# Editing a minibinder against MazF

The target is the toxin MazF from the Terrabacteria group.

Target sequence: MVQSGDIVLIRFPQTNLKEGKLRPALVVANSPHGNEDVLLALISSRIYQTVKGFDIIIKTSDDDYIISGLKVDSVIRLGRLVTIESSIINARLGSISQERLKQVRKNLINWLKIE

Starting minibinder: MKERIRYTFYYTLTNDNGRKIDLEVIVETEDDNLETLKKKAERKIEKLFRMLGKPIKKISFYARVKRETEEVKR

Every structure and binding outcome here is a computed prediction, with nothing measured at the bench.

## 1. Asn15Asp/Met51Asn

Where does the Asn15Asp/Met51Asn mutant stand relative to the starting design, our first incumbent?

Result: Far behind in predicted binding.

In the incumbent, binder Asn15 hydrogen-bonds to the backbone of target Trp111, and Met51, on the binder's helix, rests against target Asn30, Ser31 and Pro32. The mutant cannot be placed reliably, so neither edit can be singled out.

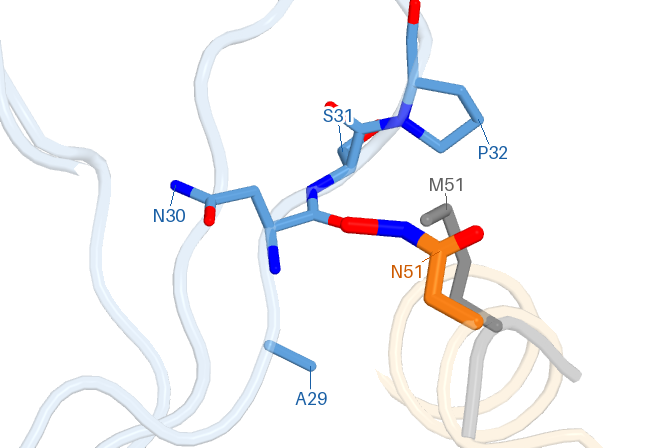
Met51Asn, with the old side chain gray, the new one orange, and target Ala29, Asn30, Ser31 and Pro32 blue. Only one of the repeated predictions is pictured each time, with dashes for its possible hydrogen bonds; the discussion ignores those that don't recur across predictions.

## 2. Lys44Arg/Lys66Arg

Does Lys44Arg/Lys66Arg make a better or a worse binder?

Result: Neither; predicted binding stays comparable, and the incumbent remains.

On the helix, Arg44 keeps lysine's salt bridge to target Asp37 and meets Thr83, but loses the bridge to Glu85. On strand 3, Arg66 gains a hydrogen bond to the backbone of target Gln14. Both edits preserve charge and seem merely to trade contacts.

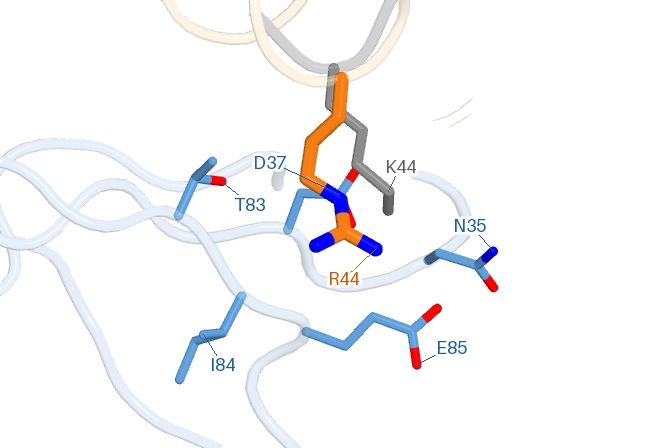
Lys44Arg beside target Asp37, Thr83 and Glu85.

## 3. Ile26Leu/Leu48Glu/Leu52Tyr

Does Ile26Leu/Leu48Glu/Leu52Tyr bind less or more avidly than the incumbent?

Result: Less avidly, by prediction.

Binder Leu48 nestles among target Ser31, Asp37, Val38, Leu39 and Thr83, a patch that glutamate only grazes. A negative charge plausibly suits this partly greasy, partly acidic site poorly. Binder position 26 also loses target Val82, so the blame may be shared.

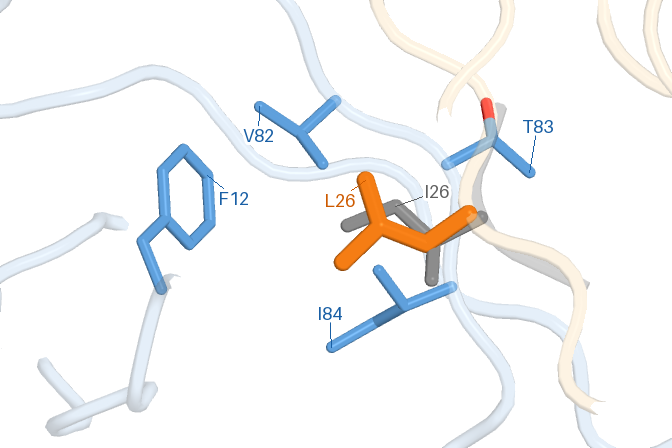
Ile26Leu near target Phe12, Val82, Thr83 and Ile84.

## 4. Glu24Leu/Phe49Met

Where does Glu24Leu/Phe49Met stand against the incumbent?

Result: Level in modelled binding, so it is not kept.

On strand 2, Leu24 exchanges a salt bridge with target Arg80 for nonpolar contact with Phe12, keeping its backbone hydrogen bonds. Binder Met49 still reaches target Leu112 but not Leu81. The salt bridge appears replaceable.

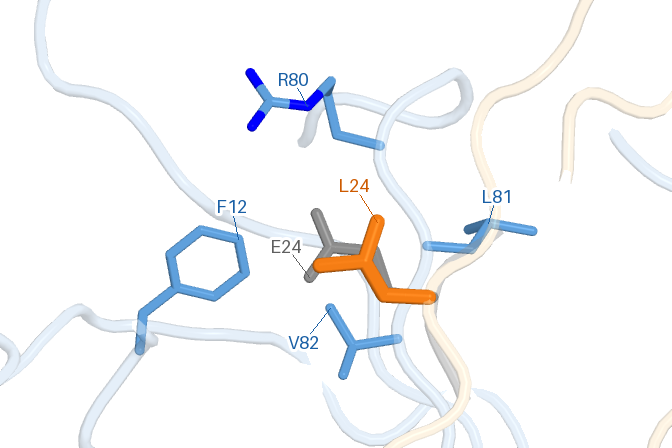
Glu24Leu beside target Phe12, Arg80 and Val82.

## 5. Arg6Tyr/Ile21Val

Is the binder better or worse with Arg6Tyr/Ile21Val?

Result: Neither; it is predicted to be comparable, and the incumbent stays.

On strand 2, the shorter Val21 loses target Leu112 but retains Phe54, Gly79, Leu81 and Trp111, perhaps enough of that hydrophobic pocket. Binder Tyr6 settles against target Ile88 as binder Glu28 leaves it.

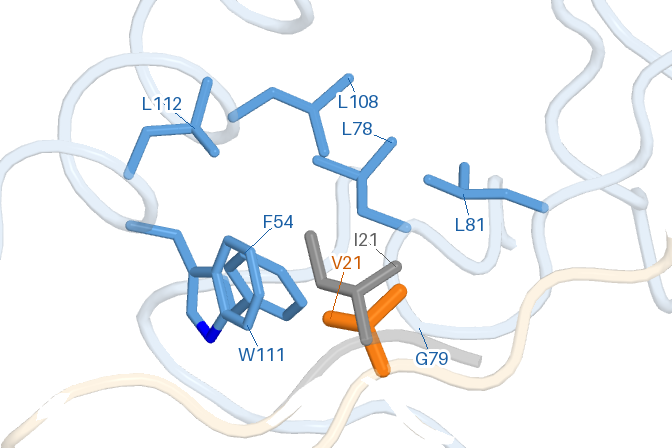
Ile21Val among target Phe54, Leu81, Trp111 and Leu112.

## 6. Arg6Gln/Ile21Phe

Does Arg6Gln/Ile21Phe hold the target less or more avidly?

Result: Far less avidly, according to the prediction.

No dependable binding arrangement emerges. A rigid ring may be too bulky for the pocket that binder Ile21 fills, but there are no contacts to confirm this, and position 6 changes too.

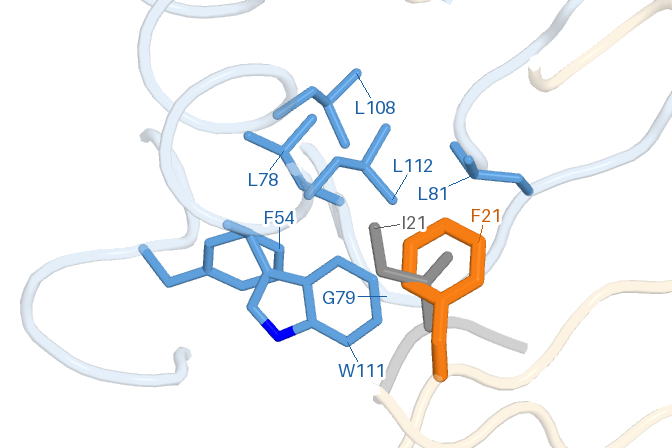
Ile21Phe with target Phe54, Leu81, Trp111 and Leu112.

## 7. Leu23Asp/Leu52Val

Is Leu23Asp/Leu52Val ahead of the incumbent or behind it?

Result: Far behind in computed binding.

Binder Leu23 lies against target Leu81 and Val82, and binder Leu52 against target Arg105. The mutant's placement is uncertain. Burying aspartate beside nonpolar side chains is a likely cost, though shortening residue 52 may contribute.

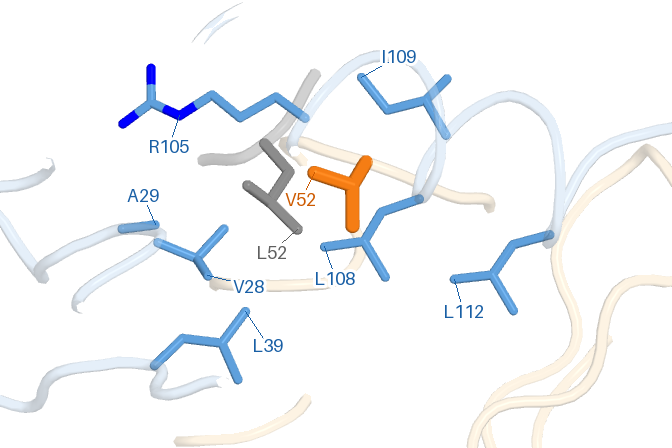
Leu52Val, overlaid on the earlier design's pose, near target Ala29, Leu39 and Arg105.

## 8. Leu23Trp/Leu48Phe

Does Leu23Trp/Leu48Phe turn this into a better or a worse binder?

Result: A better binder by prediction, and the new incumbent.

Binder Trp23 keeps target Leu81 and Val82, adds Leu39 and hydrogen-bonds to Thr83. Binder Phe48 retains leucine's partners and extends to target Ala29 and Asn30. Both rings meet target Leu39, so together they probably fill this surface more completely than the leucines do.

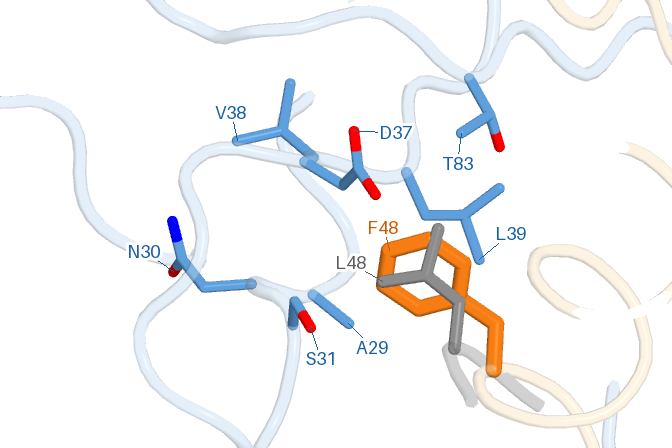
Leu48Phe against target Ala29, Asn30, Leu39 and Thr83.

## 9. Glu24Ala/Lys54Ile

Does adding Glu24Ala/Lys54Ile make the design bind less or more avidly?

Result: More avidly, as modelled; both edits carry forward.

Binder Ala24 preserves contact with target Phe12 and the backbone bonds to Leu81 and Thr83, suggesting that glutamate is unnecessary. In a binder loop, position 54 moves from target Lys113 to Ile109 and Leu112. Exchanging a like-charged neighbour for hydrophobic partners may help, although neither edit is tested alone.

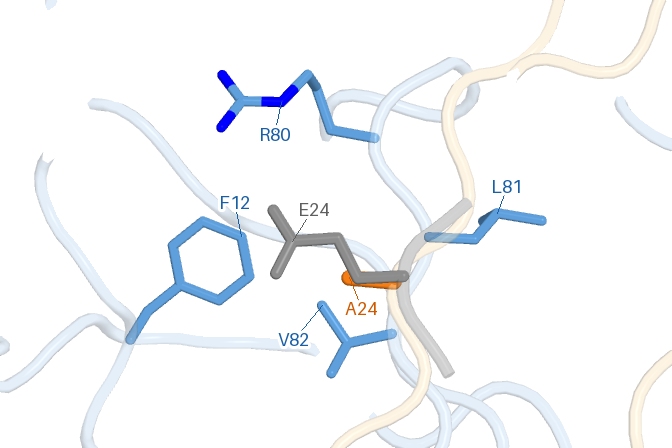
Glu24Ala near target Phe12, Arg80 and Leu81.

## 10. Asn15Arg/Asp22Glu/Ile26Val

Where does Asn15Arg/Asp22Glu/Ile26Val stand relative to this incumbent?

Result: Behind it in predicted binding.

Binder Glu22 gains a salt bridge to target Arg80. However, the smaller Val26 loses target Phe12 and Val82, and binder Arg15 gives up a hydrogen bond to the backbone of target Leu112. These losses apparently outweigh the new charge pair.

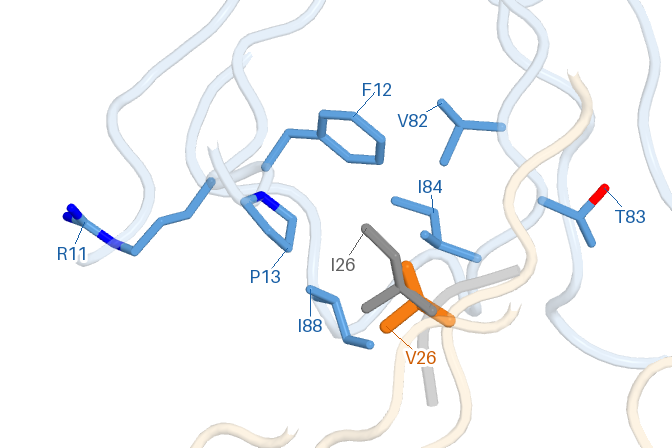
Ile26Val beside target Phe12, Val82 and Ile84.

## 11. Ile21Pro/Phe48Tyr

Does Ile21Pro/Phe48Tyr give a better or a worse binder?

Result: A far worse binder, by prediction.

The binder shifts, and its Pro21 retains only target Trp111. Neighbouring binder Asp22 loses its backbone bond to target Leu81, consistent with proline distorting the strand. Binder Tyr48 gains hydrogen bonds to the backbone of target Asp37 and Val38, but its own effect is unknown.

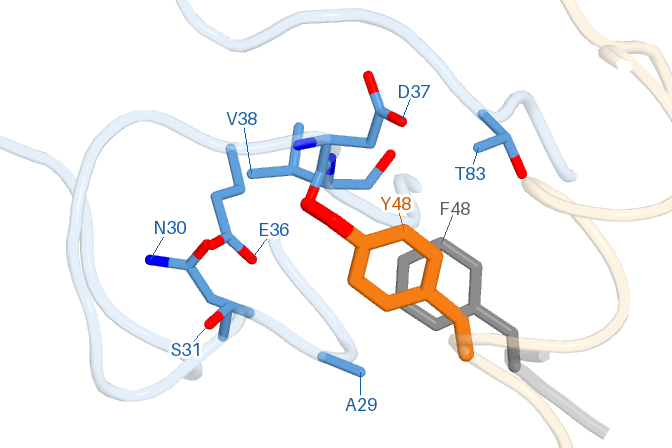
Phe48Tyr near target Ala29, Asp37, Val38 and Thr83.

## 12. Ala24Phe/Val25Ile/Ile26Met

Does Ala24Phe/Val25Ile/Ile26Met bind less or more avidly?

Result: Less avidly, in the computed comparison.

The backbone pairing survives, and binder Ile25 meets target Thr83 just as valine does. Binder Phe24 gains target Val82, but binder Trp23 and Met26 lose it, and Met26 trades target Phe12 for Pro13. The bulkier strand may disturb an already snug fit.

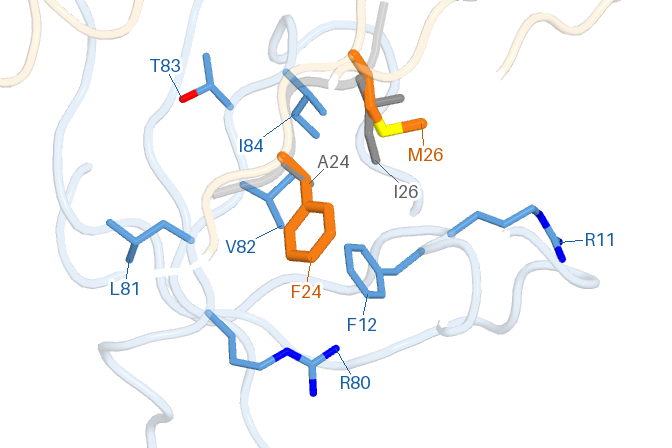
Ile26Met and Ala24Phe with target Phe12, Val82 and Ile84.

## 13. Asp16Ile/Asn17Tyr

How does Asp16Ile/Asn17Tyr place against the incumbent?

Result: Level in expected binding, and it is set aside.

In this binder loop, position 16 lets go of target Ile114, while Tyr17 makes closer contact with target Leu112 and Ile114. Binder Lys20 also loses its hydrogen bond to target Trp111. Gains and losses seem to cancel.

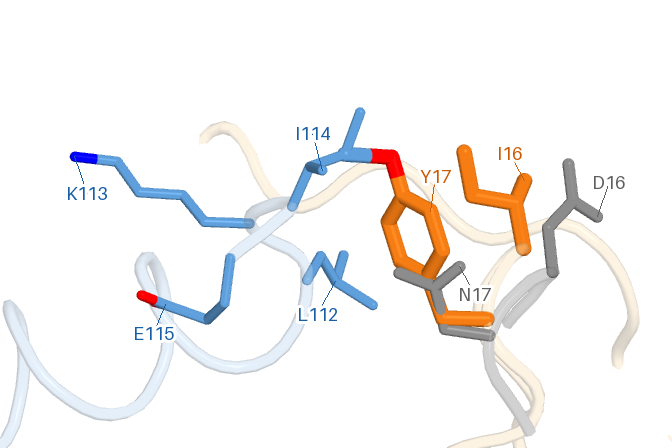
Asn17Tyr and Asp16Ile beside target Leu112 through Glu115.

## 14. Val25Ile/Lys47Ala/Phe49Ala

Is Val25Ile/Lys47Ala/Phe49Ala a better or a worse binder?

Result: A better one, as predicted by the model, and it becomes the incumbent.

Binder Ile25 stays on target Thr83. Along the helix, Ala47 now meets target His33 and Phe48 reaches target Pro32, while Ala49 gives up target Leu112. Smaller side chains may let the helix settle closer, but the contacts do not reveal which edit matters.

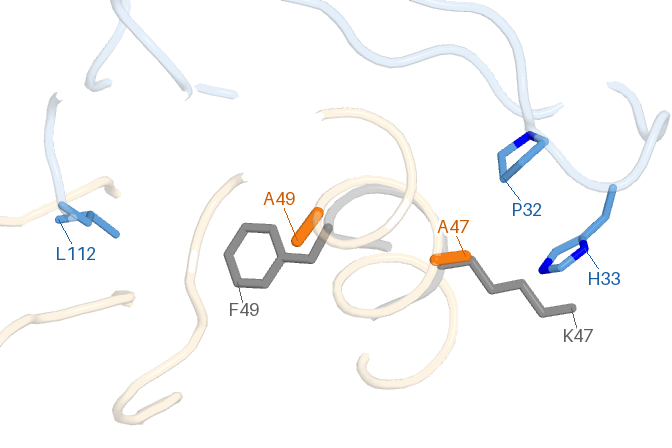
Lys47Ala and Phe49Ala with target Pro32, His33 and Leu112.

## 15. Asp22His/Leu52Tyr

Does Asp22His/Leu52Tyr engage the target less or more avidly?

Result: Less avidly, by prediction.

Binder His22 keeps its backbone pairing and touches target Arg80, while binder Tyr52 swaps target Arg105 for Ile109. Binder Arg19 and Lys20 both lose hydrogen bonds to target Trp111, so accommodating the larger residues may unsettle that end of the strand.

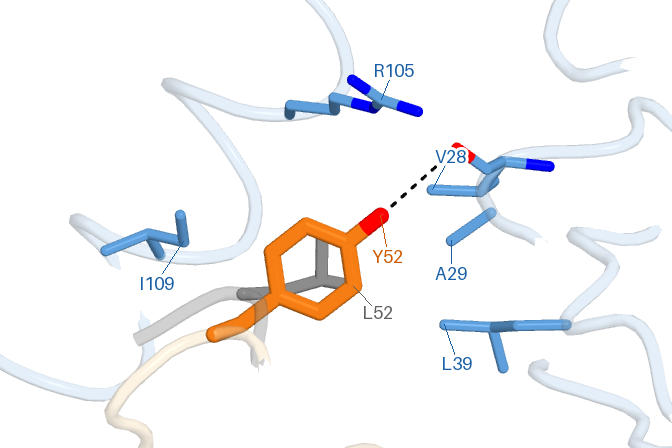
Leu52Tyr near target Ala29, Arg105 and Ile109.

## 16. Asn17Glu/Ile21Val/Leu52Phe

Where does Asn17Glu/Ile21Val/Leu52Phe stand against the incumbent?

Result: Behind it in modelled binding.

Binder Phe52 adds target Leu39 and Ile109, but binder Val21 loses target Phe54 and Trp111. Hydrogen bonds from binder positions 15 and 17 to the backbone of target Leu112 and Ile114, respectively, also disappear. A looser grip on the target's tail may be responsible.

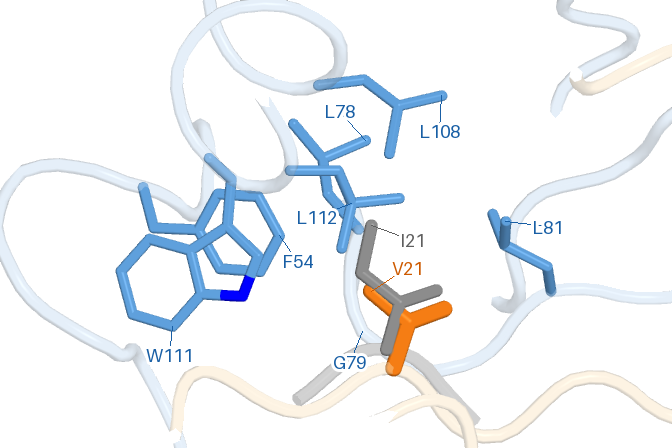
Ile21Val near target Phe54, Gly79, Leu81 and Trp111.

## 17. Lys20Ser/Thr69Val

Does Lys20Ser/Thr69Val make the binder better or worse?

Result: Neither; predicted binding is comparable, and the incumbent holds.

Binder position 20 hydrogen-bonds to target Trp111 through its backbone, which serine supplies equally well. Binder loop position 69 makes no lasting target contact with either side chain.

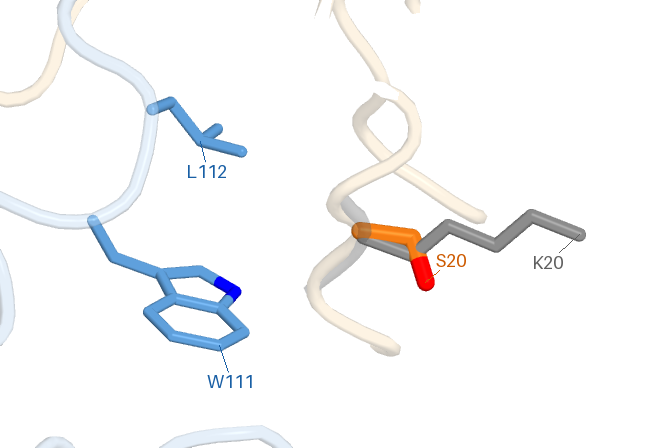
Lys20Ser beside target Trp111 and Leu112.

## 18. Ile21Val/Ile25Ala

Does Ile21Val/Ile25Ala bind less or more avidly than the incumbent?

Result: Far less avidly, as modelled.

Binder Val21 again loses target Phe54 and Trp111, and binder Ala25 scarcely reaches target Thr83. Since mutant 5 tolerates Val21, suspicion falls on alanine, which fills less space and favors strands less, or on the two truncations together.

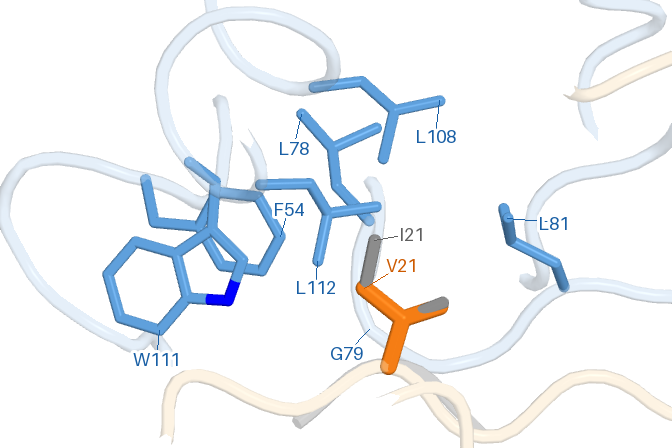
Ile21Val with target Phe54, Leu81, Trp111 and Leu112.

## 19. Ile21Val/Arg64Lys

Is Ile21Val/Arg64Lys ahead of the incumbent or behind it?

Result: Level in predicted binding, so the incumbent stays.

Binder Val21 loses the same partners as in mutant 18, and position 64, on strand 3, has no stable target contact before or after. This strengthens the inference that Ile25Ala, alone or combined with Val21, drives that mutant's drop.

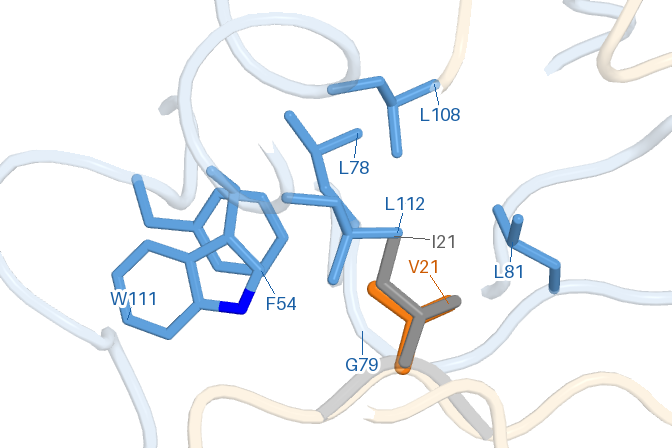
Ile21Val amid target Phe54, Gly79, Leu81 and Leu112.

## The best design

The best design is mutant 14, predicted to bind far better than the start. It accumulates Leu23Trp/Glu24Ala/Val25Ile/Lys47Ala/Leu48Phe/Phe49Ala/Lys54Ile.

Final sequence: MKERIRYTFYYTLTNDNGRKIDWAIIVETEDDNLETLKKKAERKIEAFARMLGIPIKKISFYARVKRETEEVKR

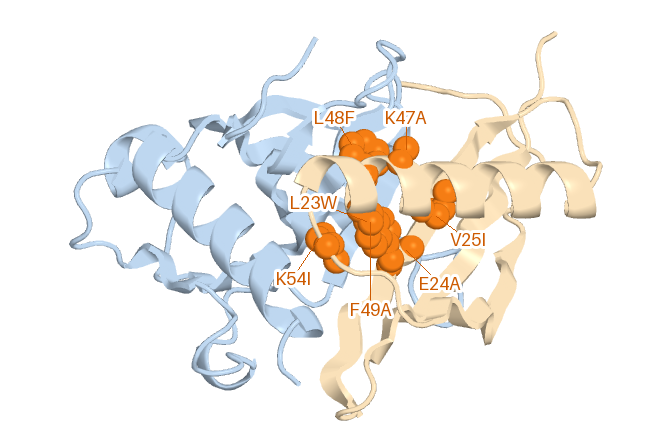
The final complex, with the target pale blue, the binder pale orange, and side chains that differ from the start as orange spheres.

## What MazF wants from a binder

The predictions favor a strand that pairs with the target's backbone, joining binder positions 22, 24 and 26 to target Gly79, Leu81 and Thr83. Along that binder strand, they favor isoleucine at 21 (valine can suffice), tryptophan at 23, a branched hydrophobic residue at 25 and isoleucine at 26. Alanine is enough at 24, and a salt bridge to target Arg80 appears optional.

On the binder's helix, they favor Phe48 spread across the patch around target Ala29 and Leu39, with alanines on either side and leucine at 52. At the edges, the best design has a hydrophobic residue at binder position 54, and asparagines at 15 and 17 that hydrogen-bond to the target's tail.

The predictions discourage acidic residues at binder positions 23 and 48, proline or phenylalanine at 21, alanine at 25, aromatic rings at 52, and replacing Asn15 or Ile26. Every mutant combines edits, so each of these preferences remains an inference.